# Shaping a minibinder against a DUF3301 protein

The target was a DUF3301 domain-containing protein from Pseudomonadota, possibly a single domain of it: MNSLNLLILLGLITWLWFDTQRSQEAAKTICKQICNQFNLQLLDDTIALAQIRLQRNSRGWLQLKRIYEFEFSDSGNSRQRGIIMMRGNALEILELPGYMDRVILPV

The starting design was a helical minibinder of 79 residues: DDDLEIAVLIAAGQIAAQSGNREIFEKNVSKLEERLRRRGDPKSREALETLRDQLEKNPDNPYGQAAAFYFAAKILFAD

Folding the sequences together gives this model.
Amino acid sequence: MNSLNLLILLGLITWLWFDTQRSQEAAKTICKQICNQFNLQLLDDTIALAQIRLQRNSRGWLQLKRIYEFEFSDSGNSRQRGIIMMRGNALEILELPGYMDRVILPV
Amino acid sequence: DDDLEIAVLIAAGQIAAQSGNREIFEKNVSKLEERLRRRGDPKSREALETLRDQLEKNPDNPYGQAAAFYFAAKILFAD
């Protein structure tokens, strides 16, 4: 009887890993495109996952909210830390200190 | 992916409005309007009309201009 529970658990872990990779790639693409438009340099191509939260979307379904940190430079002489929050593969919040308080998109 | 590019245009528009970068702001408004016009579906047309109306109502208010992008995105991406 525990074999079914183990299969379900393994499936959840595998799905979580793939979903995290998909979310991280989307976040990386958004950060690169935004930085390019504003002549900012995205430092290191690695966006670090800082936090995962479970939250309901507008339709009542549970979604993972992932908060990533990244670094950028506006002059090559400074490092500034930005935050990008993804709900699934969709952008929810983007913060670029020094440019604005925050970007918010509906999810 | 079209939805991702529209999200980038909306995010860049909000940033440009609040930071006062008029060149990037106008570029993102133009690109977003063109892309919504080319899609031609009812939601895209409604979002385009909402964007234009809100920007006309807020010609000198950066937060009102950023909100215009948010309301357009609400029409496009929300239920």
């Amino acid at each position: 009887m525990n074999s079914l529970n183990l299969l379900i658990l393994l499936g959840l872990i595998t799905w979580l890993w793939f979903d995290t990779q998909r979310s991280q790639e989307a976040a990386k693409t958004i950060c690169k495109q935004i930085c390019n438009q504003f002549n900012l340099q995205l430092l290191d191509d690695t966006i670090a996952l800082a936090q995962i939260r479970l939250q309901r979307n507008s339709r009542g379904w549970l979604q993972l909210k992932r908060i990533y940190e990244f670094e950028f430079s506006d002059s090559g002489n400074s490092r500034q830390r930005g935050i990008i929050m993804m709900r699934g593969n969709a952008l929810e919040i983007l913060e670029l200190p020094g440019y604005m308080d925050r970007v918010i998109l509906p999810v | 992916d079209d939805d991702l590019e529209i999200a980038v245009l909306i995010a860049a528009g909000q940033i440009a409005a609040q930071s006062g970068n008029r060149e990037i702001f106008e570029k993102n408004v133009s690109k977003l309007e063109e892309r919504l016009r080319r899609r031609g579906d009812p939601k895209s047309r409604e979002a385009l009309e909402t964007l234009r109306d809100q920007l006309e109502k807020n010609p000198d208010n950066p937060y009102g201009q950023a909100a215009a992008f948010y309301f357009a995105a609400k029409i496009l991406f929300a239920d």

The site combined a helical face of the target, including I30, I34, Q37 and F38, with the strand and loop residues from M100 to P106. The binder laid helix 1 across both parts, with helix 2 beside target F38 and helix 4 beside target P106.

All structures and outcomes here were computed rather than measured, so they are plausible but unverified. A script chose the swaps, always in the binder, and each mutant was compared with the parent sequence, meaning the best design up to that point.

## The flanks at target F38 and P106

The A16M/Y70R mutant was a far poorer predicted binder, with no reliable placement on the target. Binder A16 had rested against target F38, and binder Y70 against target I104 and P106. Methionine needs more room than alanine, and arginine puts a charge beside nonpolar side chains, but the two effects could not be separated.

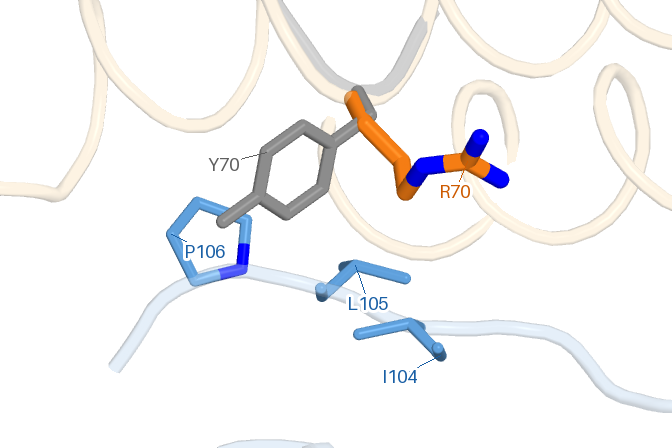
Y70R laid onto the parent's pose beside target I104, L105 and P106, with the old side chain gray, the new one orange and target residues blue. Throughout, dashed lines are the polar contacts of just the one model drawn; only those that persist from model to model count as bonds in the text.

With A7N/A12P/I24Y, computed binding went down sharply and the complex became uncertain. Binder A12 and I24 had both leaned on target F38, while A7 grazed target L105. Proline lacks the backbone NH that a helix uses for hydrogen bonding, making A12P a natural suspect, though the bulky tyrosine or polar asparagine may also have mattered.

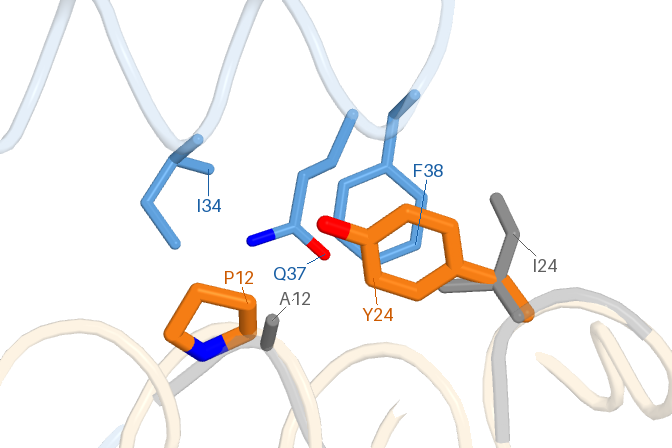
A12P and I24Y laid onto the parent's pose near target I34, Q37 and F38.

Q18Y/N28L/A73I was predicted to bind much more weakly, and no dependable arrangement emerged. Binder N28 had formed a hydrogen bond with target Q37, which a leucine side chain cannot do. The other swaps added bulk where binder Q18 brushed target M100 and R102 and where A73 met target P106. Lost bonding and crowding were both plausible causes.

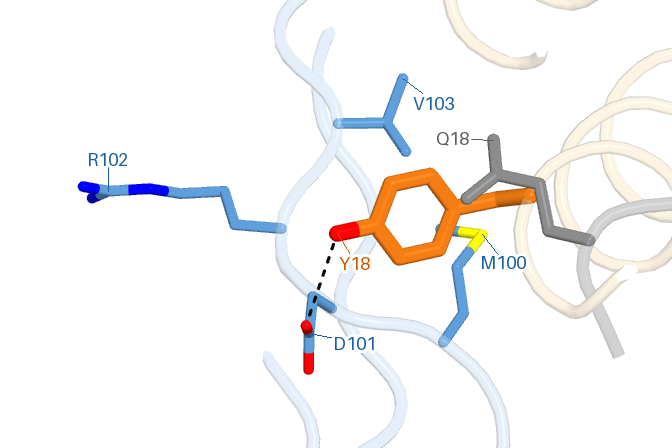
Q18Y beside target M100, D101, R102 and V103.

## The middle of helix 1 and the neighboring helix 4

Computed binding fell steeply for I15L/Y70D/K74R, which had no well-defined position on the target. Binder I15 had sat among target I34, F38, Y99, M100 and V103, and leucine kept its greasy character in a different shape. Y70D was chemically more drastic, replacing the ring against target I104 and P106 with a short acid. K74R retained a positive charge at the fringe of P106. No single swap could be blamed.

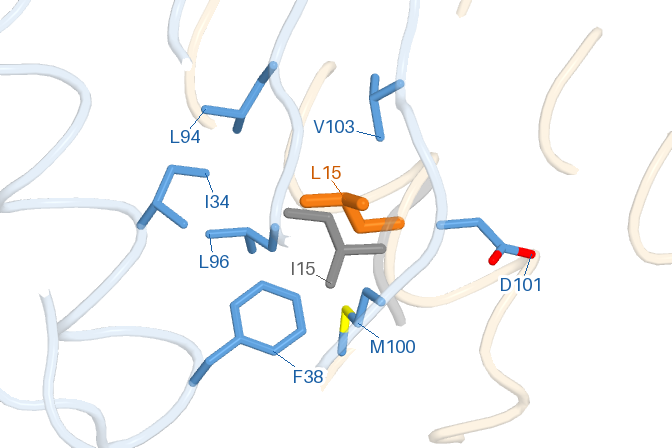
I15L among target I34, F38, L94, L96, M100, D101 and V103.

A11I alone made a much poorer predicted binder, and the model could no longer place it reliably. Binder A11 had been in light contact with target I34, L91, V103 and L105. Such hydrophobic surroundings can look like a pocket waiting to be filled, but the result suggested there was little room for more than a methyl group.

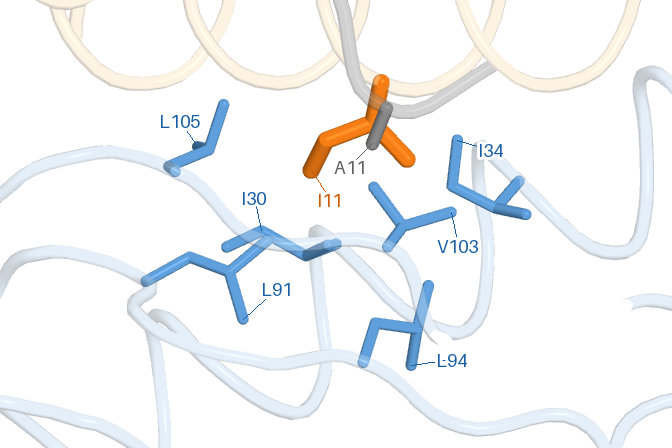
A11I surrounded by target I30, I34, L91, L94, V103 and L105.

The Y70W/A73V mutant was predicted to bind far more weakly, without a convincing complex. Both original residues had touched target P106, and Y70 also lay against target I104. The replacements suited a nonpolar surface, but both were larger and may have pushed helix 4 away from it.

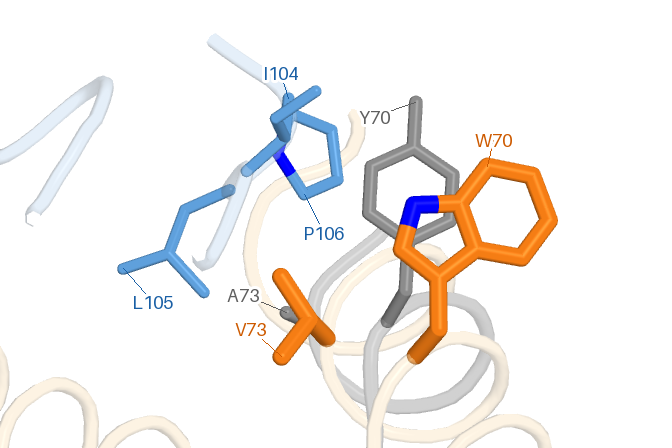
Y70W and A73V next to target I104, L105 and P106.

For Q14P/I15V, computed binding dropped a long way and the binder's placement was unresolved. Binder Q14 had lain against target V103 and hydrogen-bonded to the backbone of target I104. Proline cannot make that side-chain bond and tends to kink a helix, while valine shortened the neighboring residue's reach toward target F38 and M100. Either could have undermined the center of the interface.

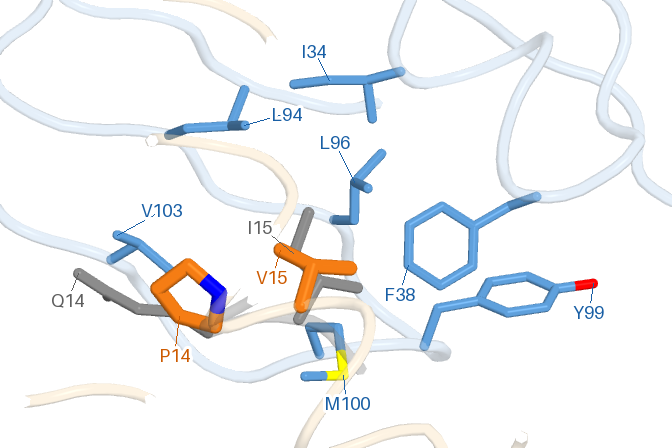
I15V and Q14P near target I34, F38, L94, L96, Y99, M100 and V103.

## Around the rim and along helix 1

I24V left computed binding about the same. On helix 2, valine touched target F38 just as isoleucine had, suggesting that the extra carbon was dispensable. With no gain, the swap was not carried forward.

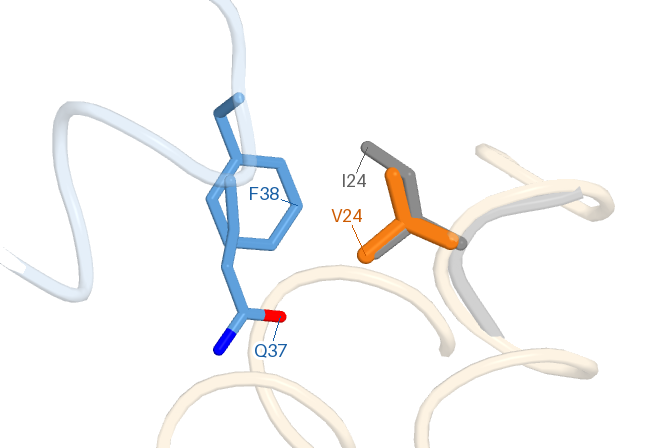
I24V beside target Q37 and F38.

The single swap Y70M gave a poorer predicted binder with an uncertain position on the target. Methionine is hydrophobic, but it did not stand in for the tyrosine against target I104 and P106. The flat ring may have fitted that surface better, although the contacts alone did not explain the loss.

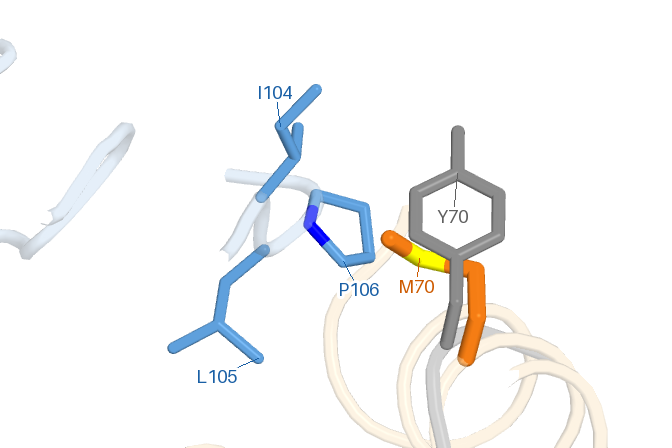
Y70M beside target I104, L105 and P106.

V8F/Q18E/D79A was predicted to bind much more weakly and yielded no trustworthy complex. Binder V8 had nestled against target I30 and Q33, where phenylalanine might not fit. Q18E put an acid near target D101, and D79A removed the acidic side chain that formed a salt bridge with target R59. Crowding and less favorable charges could each have contributed.

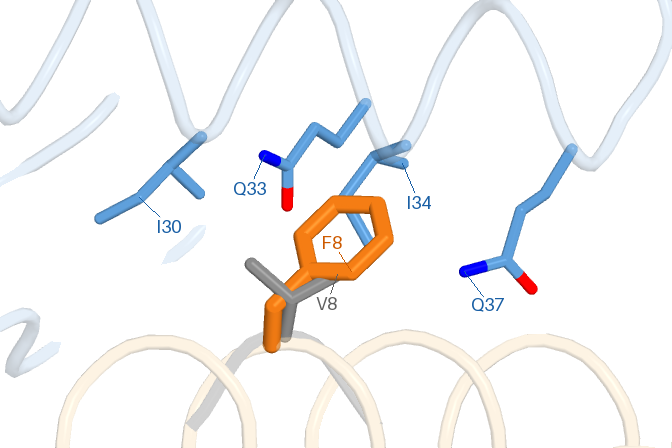
V8F laid onto the parent's pose near target I30, Q33, I34 and Q37.

With A11Q/I15Q/Y63F, computed binding went far down, and the model found no dependable fit. Binder positions 11 and 15 both faced the hydrophobic patch around target I34 and V103, where glutamines would probably bury polar groups without partners. Position 11 also grew, as it had in A11I. Binder Y63 had made no consistent contact, so the effect of removing its hydroxyl was unclear.

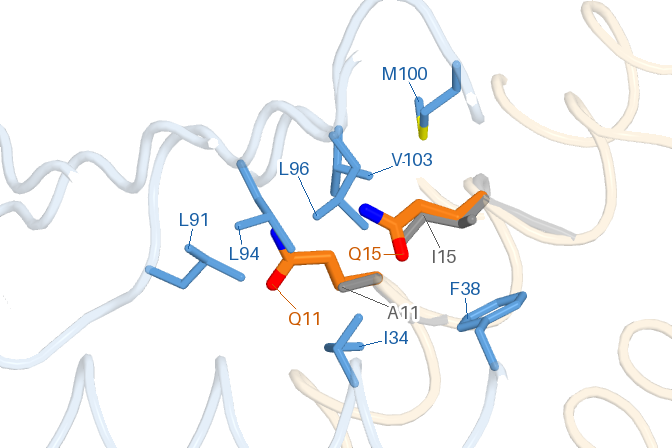
I15Q and A11Q laid onto the parent's pose among target I34, F38, L91, L94, L96, M100 and V103.

I10V/Y63H/Y70K was predicted to bind about as well as the parent sequence and was not kept. Binder V10 preserved the contact with target L105, and H63, like Y63, had no consistent partner. K70 only skimmed target I104, no longer reaching P106, and binder Q14 lost its hydrogen bond to the I104 backbone. The contacts did not explain why these losses were tolerated, but a ring at position 70 was evidently not essential in this combination.

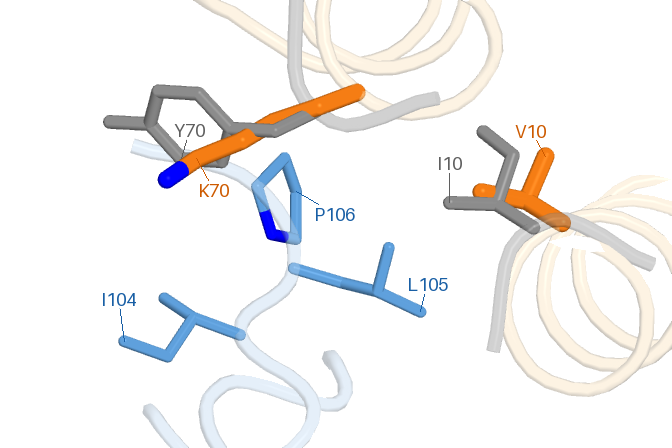
Y70K and I10V near target I104, L105 and P106.

## The target's D101 loop and the binder's ends

Q18K was a better predicted binder and became the new parent sequence. Where glutamine had only brushed target M100 and R102, lysine lay against target D101 and hydrogen-bonded to the backbone of target R102. Binder Y63 also gained a hydrogen bond to D101. A long, positively charged side chain probably suited this loop, with its aspartate and backbone carbonyls. As the only swap, Q18K could take the credit.

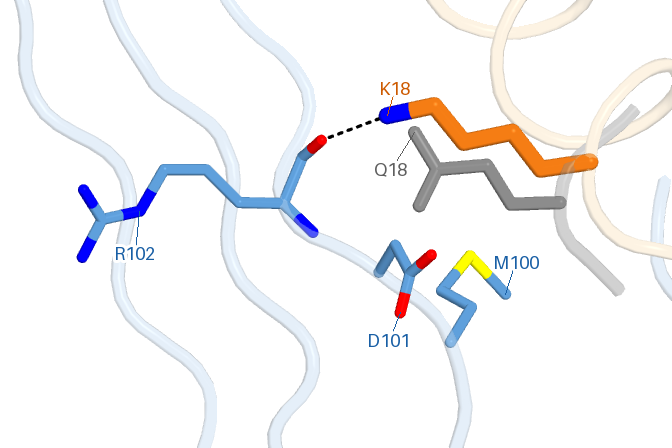
Q18K beside target M100, D101 and R102.

Added to that parent sequence, A16L/K74L sent computed binding sharply down and left the complex poorly defined. Binder A16 had sat against target F38, and K74 had just reached target P106. This was another steep loss involving a larger residue at position 16, which suggested limited room beside F38, though neither A16M nor A16L was tested alone.

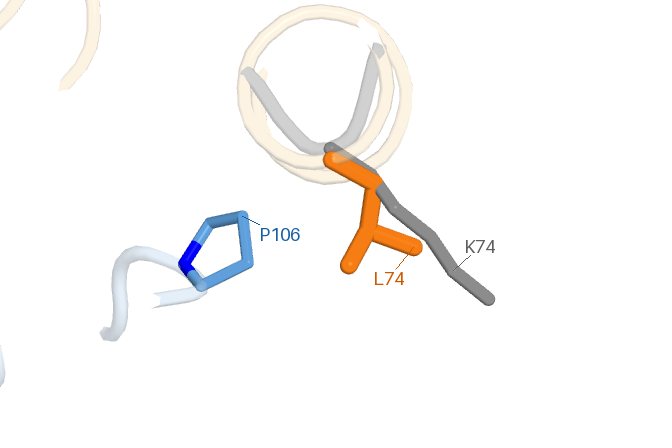
K74L laid onto the parent's pose beside target P106.

I15L/D79Q was predicted to bind more tightly, and both swaps joined Q18K in the parent sequence. Binder L15 touched target F38, M100 and V103, as I15 did in the Q18K design. At the C-terminus, D79 had been touching target R59 without its original salt bridge, and Q79 made only a glancing contact. These contacts did not account for the gain, although leucine generally favors a helix more than isoleucine does. Leucine was tolerated here, so the loss with I15L/Y70D/K74R may have come from the accompanying swaps or the different background.

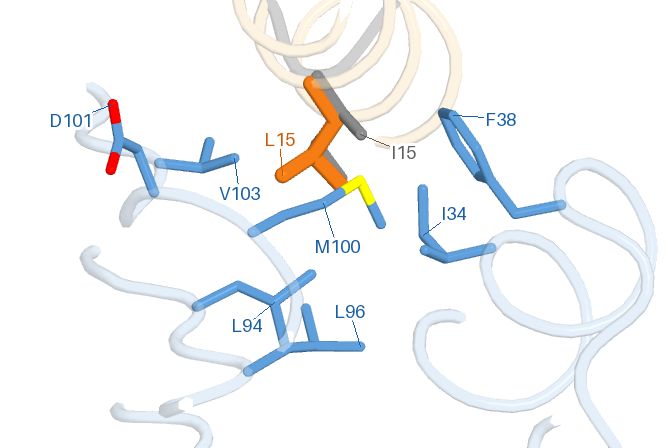
I15L within the patch formed by target I34, F38, L94, L96, M100, D101 and V103.

With D1S/D3H/K74A, computed binding went up, and all three swaps were kept. Binder position 1 had no consistent target contact before or after, while H3 gained a light touch on target A90. On helix 4, A74 met target P106 as K74 had in the parent sequence, so a methyl group sufficed there. Trimming the lysine or removing two N-terminal acids may have helped, but no mutant separated these effects.

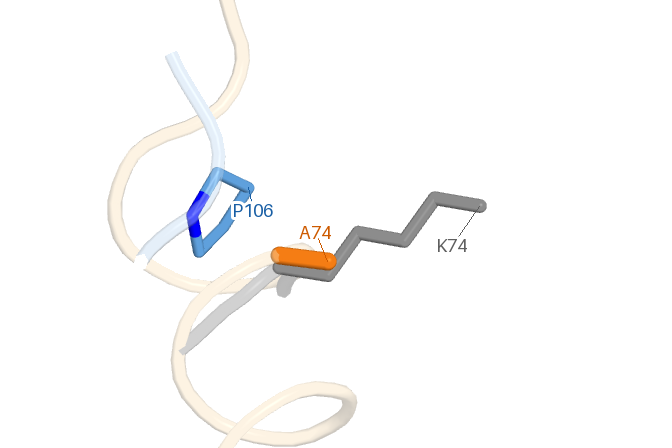
K74A beside target P106.

## The whole interface

The best design carried D1S/D3H/I15L/Q18K/K74A/D79Q: SDHLEIAVLIAAGQLAAKSGNREIFEKNVSKLEERLRRRGDPKSREALETLRDQLEKNPDNPYGQAAAFYFAAAILFAQ

It was a far better predicted binder than the start, with a confidently modelled interface. In that model, binder L15 also reached target L96, S19 touched target M100, and Q79 lay against target R59 and hydrogen-bonded to it through the binder's backbone.

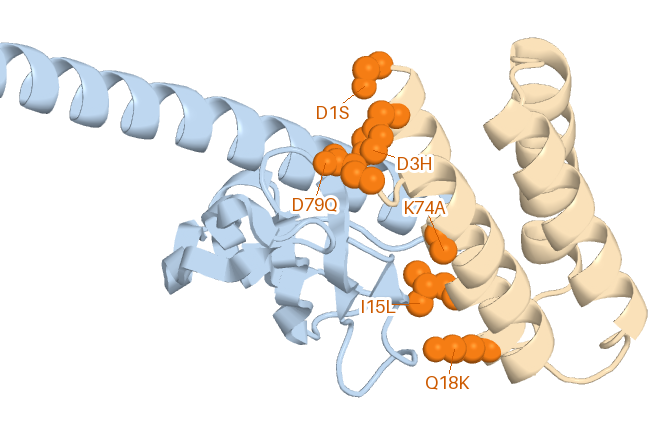
The final complex, with the target pale blue, the binder pale orange and side chains that differ from the start as orange spheres.

The predictions favored an interface carried by a closely fitted, mostly nonpolar helix 1. Binder L4 and V8 covered target I30, I10 met target L105, and leucine at 15 sat among target F38, L96, M100 and V103. Alanine was favored at 11 and was the safest choice at 16. On the flanks, isoleucine or valine at 24 served against target F38, while tyrosine at 70 and alanines at 73 and 74 covered target P106.

Around that core, the predictions favored polar side chains with partners, most clearly lysine at 18 for target D101 and the R102 backbone. The best design also used Q14 for the target's I104 backbone, N28 for target Q37 and Y63 for target D101, and it did without an acid at 79.

The predictions argued against extra bulk at 11 and methionine at 70. On the weaker evidence of combined swaps, they also disfavored larger residues at 16 and 73, prolines within helix 1 and polar groups in the hydrophobic center.